# Reading a bromodomain interface through minibinder mutants

A phenylalanine sits in a loop of our target, a chordate bromodomain-containing protein, with greasy loop residues on one side and charged helices nearby. We followed a 66-residue minibinder at this site, comparing each mutant with its parent, the best design up to that point. All structures and outcomes here were computed, not measured.

Target sequence: EQTPLQEALNQLIRQLQRKDPSAFFSFPVTDLVAPGYSSIIKRPMDFSTMKDKVKKECYKSLDELMVDFKIMCENAMIYNKPDTIYHKAARKLLHSGMKILSQVCIE

Starting binder: MERQARALLKKTEREAEKLPPKKRSVANTFLDHFRKFFKEAVRDGDEEAFSNFIKGLRRLLAAILQ

Structure prediction before any mutation:
């Protein structure tokens, strides 16, 4: 059983995830993959965590999901230097995702 | 893609067991996330979820084998 908000948020996450075709942001970042990550990034976020928060009704609005999405992308730009694949992917995803979120709010 | 995802999960679990205790503990914490996600993807019949699962899990496995 899902509320209308949960349905909207899940659909939005699906649209955002399609902008991450390499699935760089689908699961939490492990310190095995990214040395020192948990020491540098204090509020980790990823799409699987966002989906779980929707399931638990932690989001009151689309704006709250948008904050987590922005944090997720910004974490990758903080941890990874600008010339890396992950930094560039995060910047592109942030741009594309904020465009989608802006359009959903207007409509 | 469920069969492929399941096989990859089992392989990753076997390789994680070979890690030194500290790294094994970290790997297992993340494997719990993948196990939960796998169970949910099977229940929901979500084929797109298996694709994302496989991509993410391959990165974890690569880190374990390195």
């Amino acid at each position: 059983e899902q509320t209308p908000l949960q349905e909207a948020l899940n659909q939005l996450i699906r649209q955002l995830q399609r902008k991450d075709p390499s699935a760089f942001f689908s699961f939490p970042v492990t310190d095995l993959v990214a040395p020192g990550y948990s020491s540098i990034i204090k509020r980790p976020m990823d799409f699987s965590t966002m989906k779980d928060k929707v399931k638990k009704e932690c989001y009151k609005s689309l704006d709250e999901l948008m904050v987590d999405f922005k944090i997720m992308c910004e974490n990758a730009m903080i941890y990874n230097k600008p010339d890396t694949i992950y930094h560039k992917a995060a910047r592109k995803l942030l741009h594309s995702g904020m465009k989608i979120l802006s359009q959903v709010c207007i409509e | 893609m469920e069969r492929q995802a399941r096989a990859l999960l089992k392989k990753t679990e076997r390789e994680a067991e070979k890690l030194p205790p500290k790294k094994r503990s970290v790997a297992n914490t993340f494997l719990d996330h993948f196990r939960k996600f796998f169970k949910e993807a099977v229940r929901d019949g979500d084929e797109e979820a298996f694709s994302n699962f496989i991509k993410g899990l391959r990165r974890l496995l690569a880190a374990i084998l390195q």

## 1. Phe34 to Ile

The Phe34 to Ile variant gained a great deal of predicted affinity and became the parent. Both side chains, on the binder's second helix, rested against target Phe27. Their neighbors shifted, however: binder Phe30 and Asn52 now reached Phe27, binder Phe37 left it, and binder Val26 met target Thr30. The smaller isoleucine may have let the binder settle better around the ring.

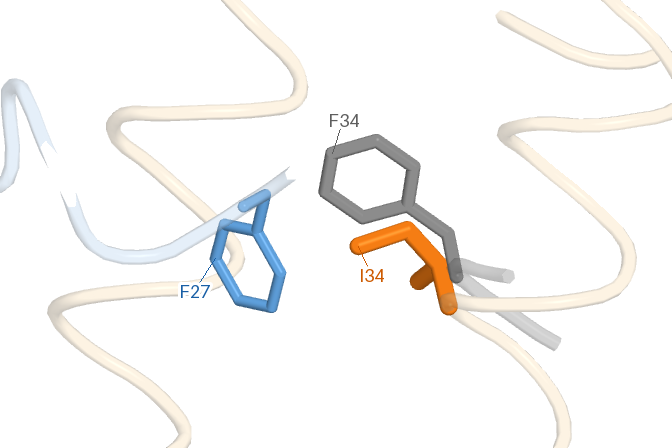
Phe34 to Ile beside target Phe27, with the old side chain gray, the new one orange and the target blue. Dashes in these pictures mark polar contacts in a single prediction; the discussion ignores those that don't recur across predictions.

## 2. Phe53 to Gly, Gly56 to Ala, Arg59 to Gln

This variant was one to drop, predicted to bind far worse. On the parent's third helix, Phe53 lay against target Phe27, Gly56 grazed it, and Arg59 hydrogen-bonded to the backbone of target Ser22 and Ala23. The mutant could not be placed reliably, and no single mutation can be blamed.

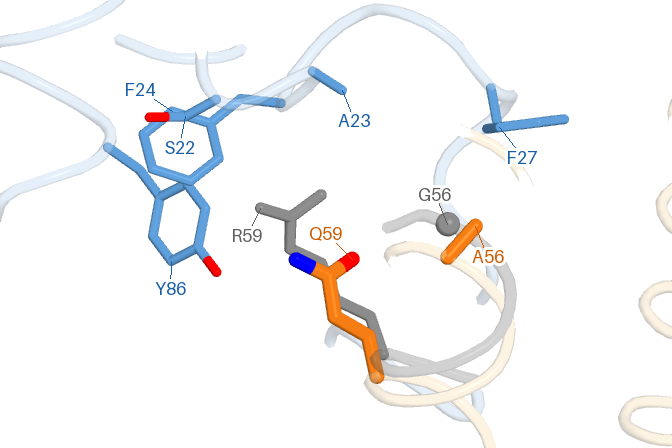
Arg59 to Gln and Gly56 to Ala, with target Ser22, Ala23, Phe24 and Phe27.

## 3. Leu19 to Tyr, Phe30 to Arg, Arg59 to Phe

The model said these mutations greatly weakened the interface, leaving no trustworthy pose. Binder Leu19 had only brushed target Leu32, but Phe30 had covered target Phe27 and Thr30. Placing a charge there could have been costly, as could losing Arg59's hydrogen bond donors.

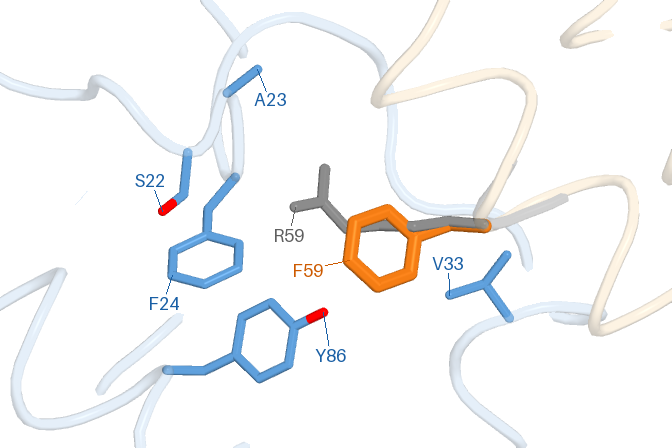
Arg59 to Phe, overlaid on the parent's pose near target Ser22, Ala23 and Phe24.

## 4. Phe30 to Tyr, His33 to Ser, Asn52 to Tyr

Introduced into the parent, this trio produced a loss in predicted binding. Binder Tyr30 kept the old ring's contacts, while Tyr52 held target Ala23 but traded Phe27 for Gln17. Binder His33 had leaned on target Pro28 and hydrogen-bonded to Ser48, whereas serine hardly reached the target, which plausibly contributed.

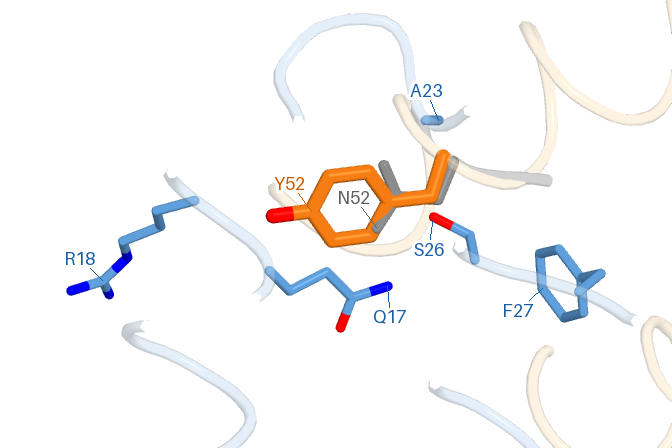
Asn52 to Tyr, with target Gln17, Ala23 and Phe27.

## 5. Arg59 to Lys

The Arg59 to Lys variant lost much of its predicted affinity. Lysine preserved the charge but gave up the backbone hydrogen bonds to target Ser22 and Ala23, and only skimmed Phe24. Arginine's broad, flat head apparently offered something that charge alone could not.

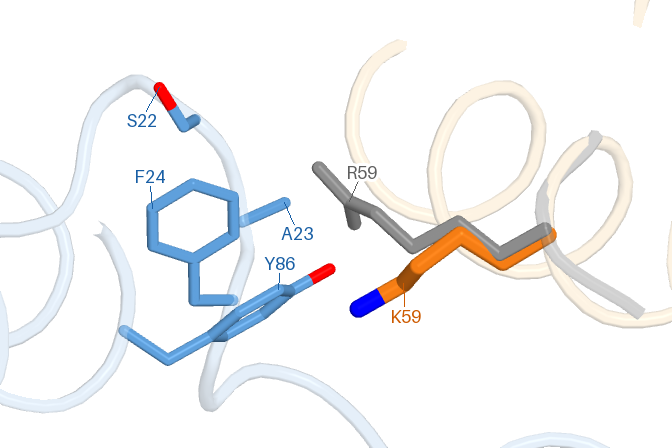
Arg59 to Lys, with target Ser22, Ala23, Phe24 and Tyr86.

## 6. Leu19 to Phe

Leu19 to Phe was a discard, with far poorer modelled binding. This binder loop position went from brushing target Leu32 to pressing against it, while binder Val26 lost target Thr30. The ring may have nudged the second helix, though these contacts hardly explain so large a loss.

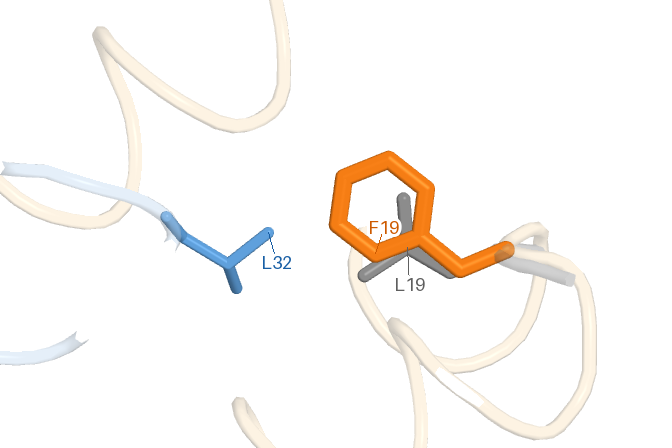
Leu19 to Phe beside target Leu32.

## 7. Phe30 to Trp, Glu48 to Phe, Arg59 to Glu

According to the model, this combination severely weakened the interface, and no dependable pose emerged. It enlarged the ring beside target Phe27, removed binder Glu48's salt bridge to target Arg18, and put an acid where Arg59 had donated hydrogen bonds. Any of these could have hurt.

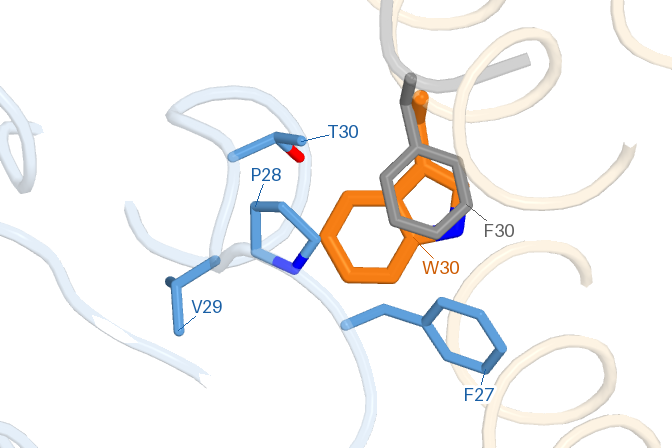
Phe30 to Trp, with target Phe27, Pro28, Val29 and Thr30.

## 8. Ala27 to Trp

Placed in the parent, Ala27 to Trp caused a large loss in computed binding. The alanine, on the second helix, had made only glancing contact with target Leu32. Tryptophan probably did not fit, but there was no reliable pose to confirm a clash.

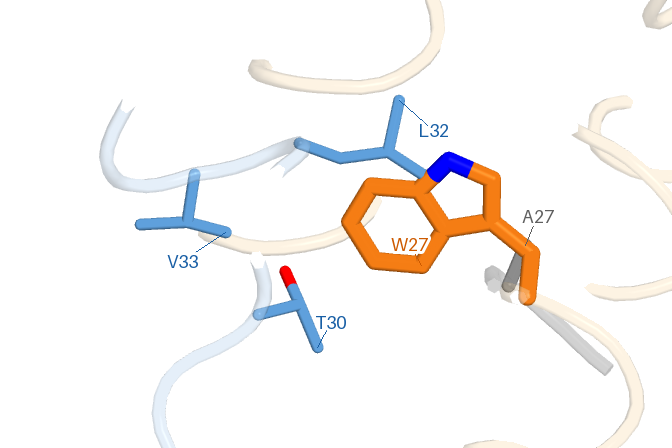
Ala27 to Trp, overlaid on the parent's pose near target Thr30, Leu32 and Val33.

## 9. His33 to Tyr, Glu40 to Gln, Ala63 to Asp

This variant's predicted affinity fell steeply, and its placement was uncertain. In the parent, His33 bonded to target Ser48, Glu40 paired with target Lys55, and Ala63 nestled against target Leu32 and Val33. An acid against that greasy pair is one suspect among the three mutations.

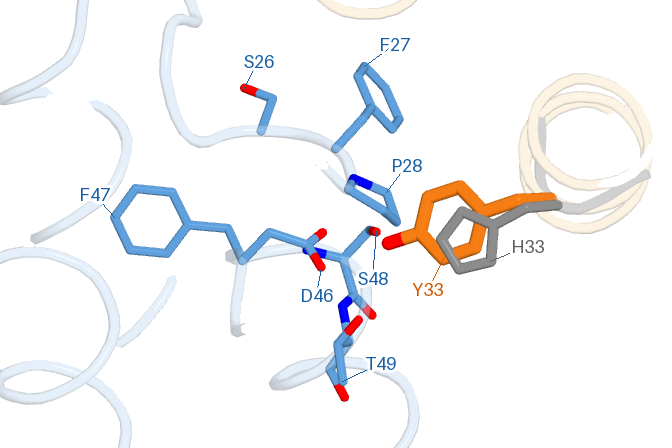
His33 to Tyr, overlaid on the parent's pose near target Pro28, Ser48 and Thr49.

## 10. Gly56 to Tyr

Gly56 to Tyr was set aside, predicted to bind worse. Where glycine had scarcely reached target Phe27, tyrosine packed against it and hydrogen-bonded to the Pro28 backbone. Binder Phe37 also gained Phe27, but binder Phe30 and Asn52 lost it, and Val26 lost target Thr30. The added bulk seemed to undo much of the rearrangement seen with Ile34.

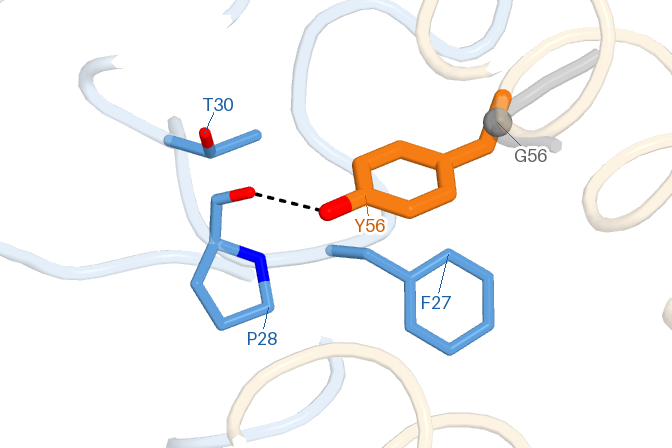
Gly56 to Tyr, with target Phe27, Pro28 and Thr30.

## 11. Lys23 to Arg, Lys36 to Arg, Phe53 to Ala

The model said these mutations weakened the interface. Each position kept its target partner: Leu32, Asp52 and Phe27, respectively. However, binder Arg36 also approached the like charge of target Lys55, and target Phe27 lost binder Asn52 while gaining His33 and Phe37. Repulsion or alanine's smaller packing surface may have been responsible.

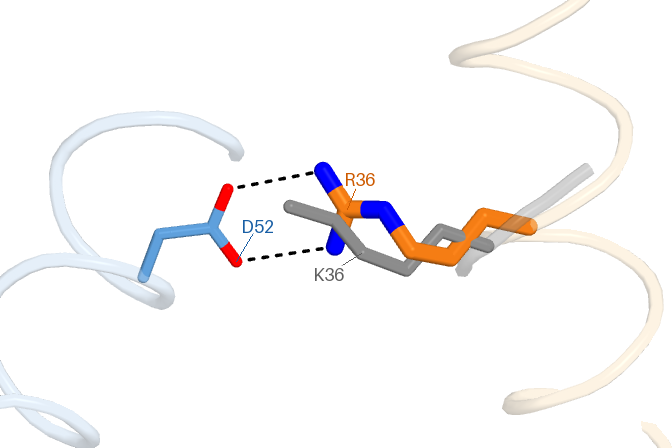
Lys36 to Arg beside target Asp52.

## 12. Phe30 to Leu, Glu48 to Gln, Ala63 to Trp

Added to the parent, these mutations sharply reduced predicted binding and left no convincing pose. They removed the ring against target Phe27 and Thr30, neutralized the partner of target Arg18, and may have crowded target Leu32 and Val33. Their effects could not be separated.

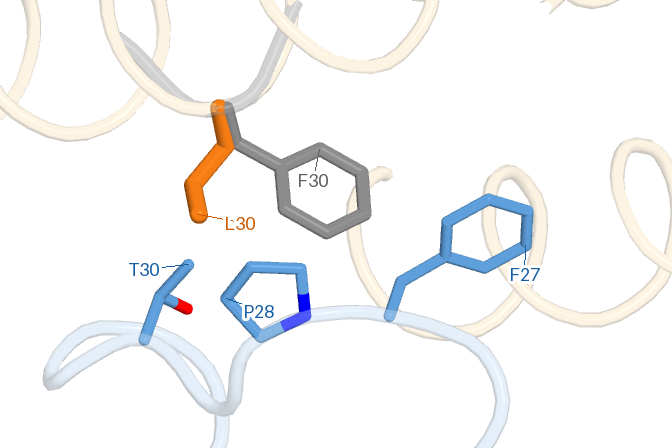
Phe30 to Leu, overlaid on the parent's pose near target Phe27, Pro28 and Thr30.

## 13. Phe37 to Glu

The Phe37 to Glu variant gained predicted affinity and became the new parent. On the second helix, phenylalanine had faced the polar target residues Ser48 and Asp52. Glutamate kept the Ser48 contact and formed a salt bridge with target Lys51. That chemical match likely outweighed binder Asn52 slipping off target Phe27.

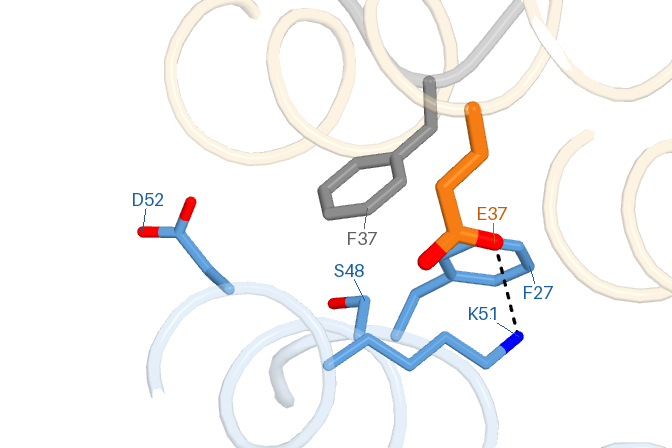
Phe37 to Glu, with target Phe27, Ser48, Lys51 and Asp52.

## 14. Val26 to Glu, Glu40 to Asp, Val42 to Ala

This variant brought no real gain or loss in predicted binding, so the parent stayed. Binder position 26 exchanged packing against target Thr30 and Leu32 for a hydrogen bond to the Leu32 backbone, near the like charge of target Asp31. Binder Asp40 retained the salt bridge to target Lys55, and position 42 made no lasting contact either way.

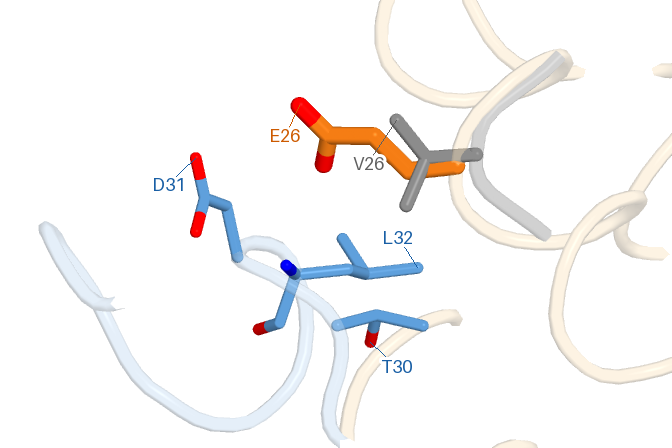
Val26 to Glu, with target Thr30, Asp31 and Leu32.

## 15. Phe30 to Gln, Glu37 to His, Arg59 to Thr

The model said this trio left the interface about as strong as before, and it was not kept. Binder Gln30 lost target Phe27 but hydrogen-bonded to the Pro28 backbone. Binder His37 swapped the bridge to target Lys51 for a hydrogen bond to Asp52, and Thr59 met target Val33 instead of arginine's partners. Arg59 was thus replaceable in this setting, perhaps because the new contacts compensated.

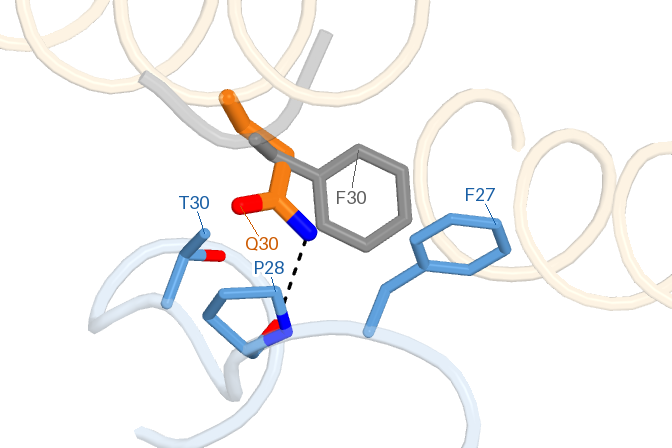
Phe30 to Gln, with target Phe27, Pro28 and Thr30.

## 16. Val26 to Leu, Phe30 to Thr, Phe53 to Ile

Introduced into the parent, these mutations improved predicted binding, and all were carried forward. Binder Leu26 reached target Asp31 as well as Thr30 and Leu32. The binder's own Thr30 replaced ring packing with a hydrogen bond to the backbone of target Pro28, while Ile53 stayed against target Phe27. Binder Thr29 also met target Thr30, and Glu37 settled against target Phe27 and Lys51. This suggests a closer fit, with the credit belonging to the set.

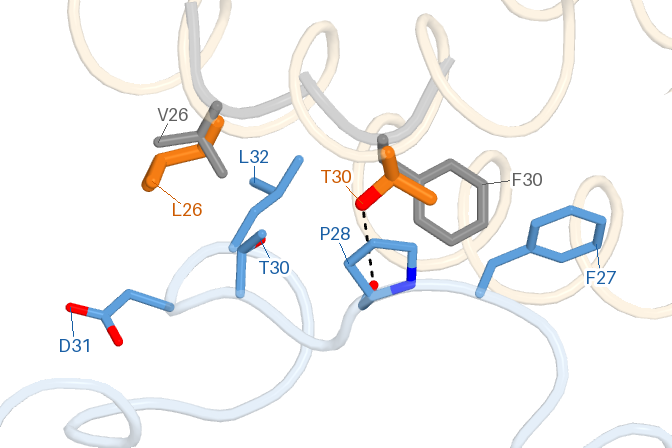
Val26 to Leu and Phe30 to Thr, with target Phe27, Pro28, Thr30, Asp31 and Leu32.

## 17. Ala63 to Ile

The Ala63 to Ile variant kept roughly the same predicted affinity and did not replace the parent. Both side chains, near the end of the third helix, touched target Leu32 and Val33. The extra bulk seemed to fit but found no new partner.

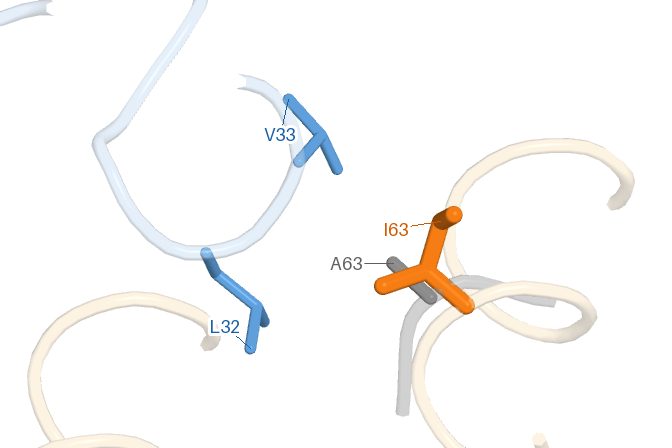
Ala63 to Ile, with target Leu32 and Val33.

## What this target wants

The best design was mutant 16, predicted to bind far better than the start. It carried Val26 to Leu, Phe30 to Thr, Phe34 to Ile, Phe37 to Glu and Phe53 to Ile.

Final binder: MERQARALLKKTEREAEKLPPKKRSLANTTLDHIRKEFKEAVRDGDEEAFSNIIKGLRRLLAAILQ

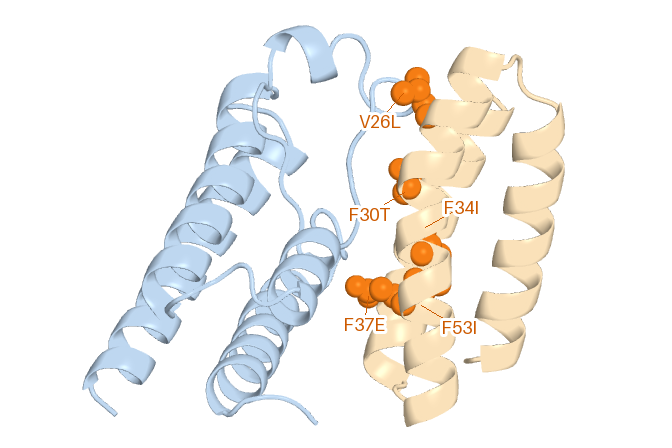
The final complex, with the target pale blue, the binder pale orange and side chains that differ from the start as orange spheres.

The predictions favored moderately sized hydrophobic side chains along the target's loop: binder Ile34 and Ile53 against target Phe27, Leu26 against target Leu32, and alanine or isoleucine at 63 against target Leu32 and Val33. They also favored hydrogen bonds to that loop's backbone, from binder Thr30 to target Pro28 and from binder Arg59 to target Ser22 and Ala23. The choices at 26, 30 and 53 were supported only as a group.

Facing the target's helices, the preferred design was polar. Binder Glu37 with target Lys51 had the most direct support. Alongside it, binder His33 bonded to target Ser48, Lys36 paired with target Asp52, Glu40 with target Lys55, and Glu48 with target Arg14 and Arg18.

The predictions argued against large aromatic rings at binder positions 19, 27, 34, 37 and 56, even where they added contacts, and against treating lysine as a substitute for Arg59.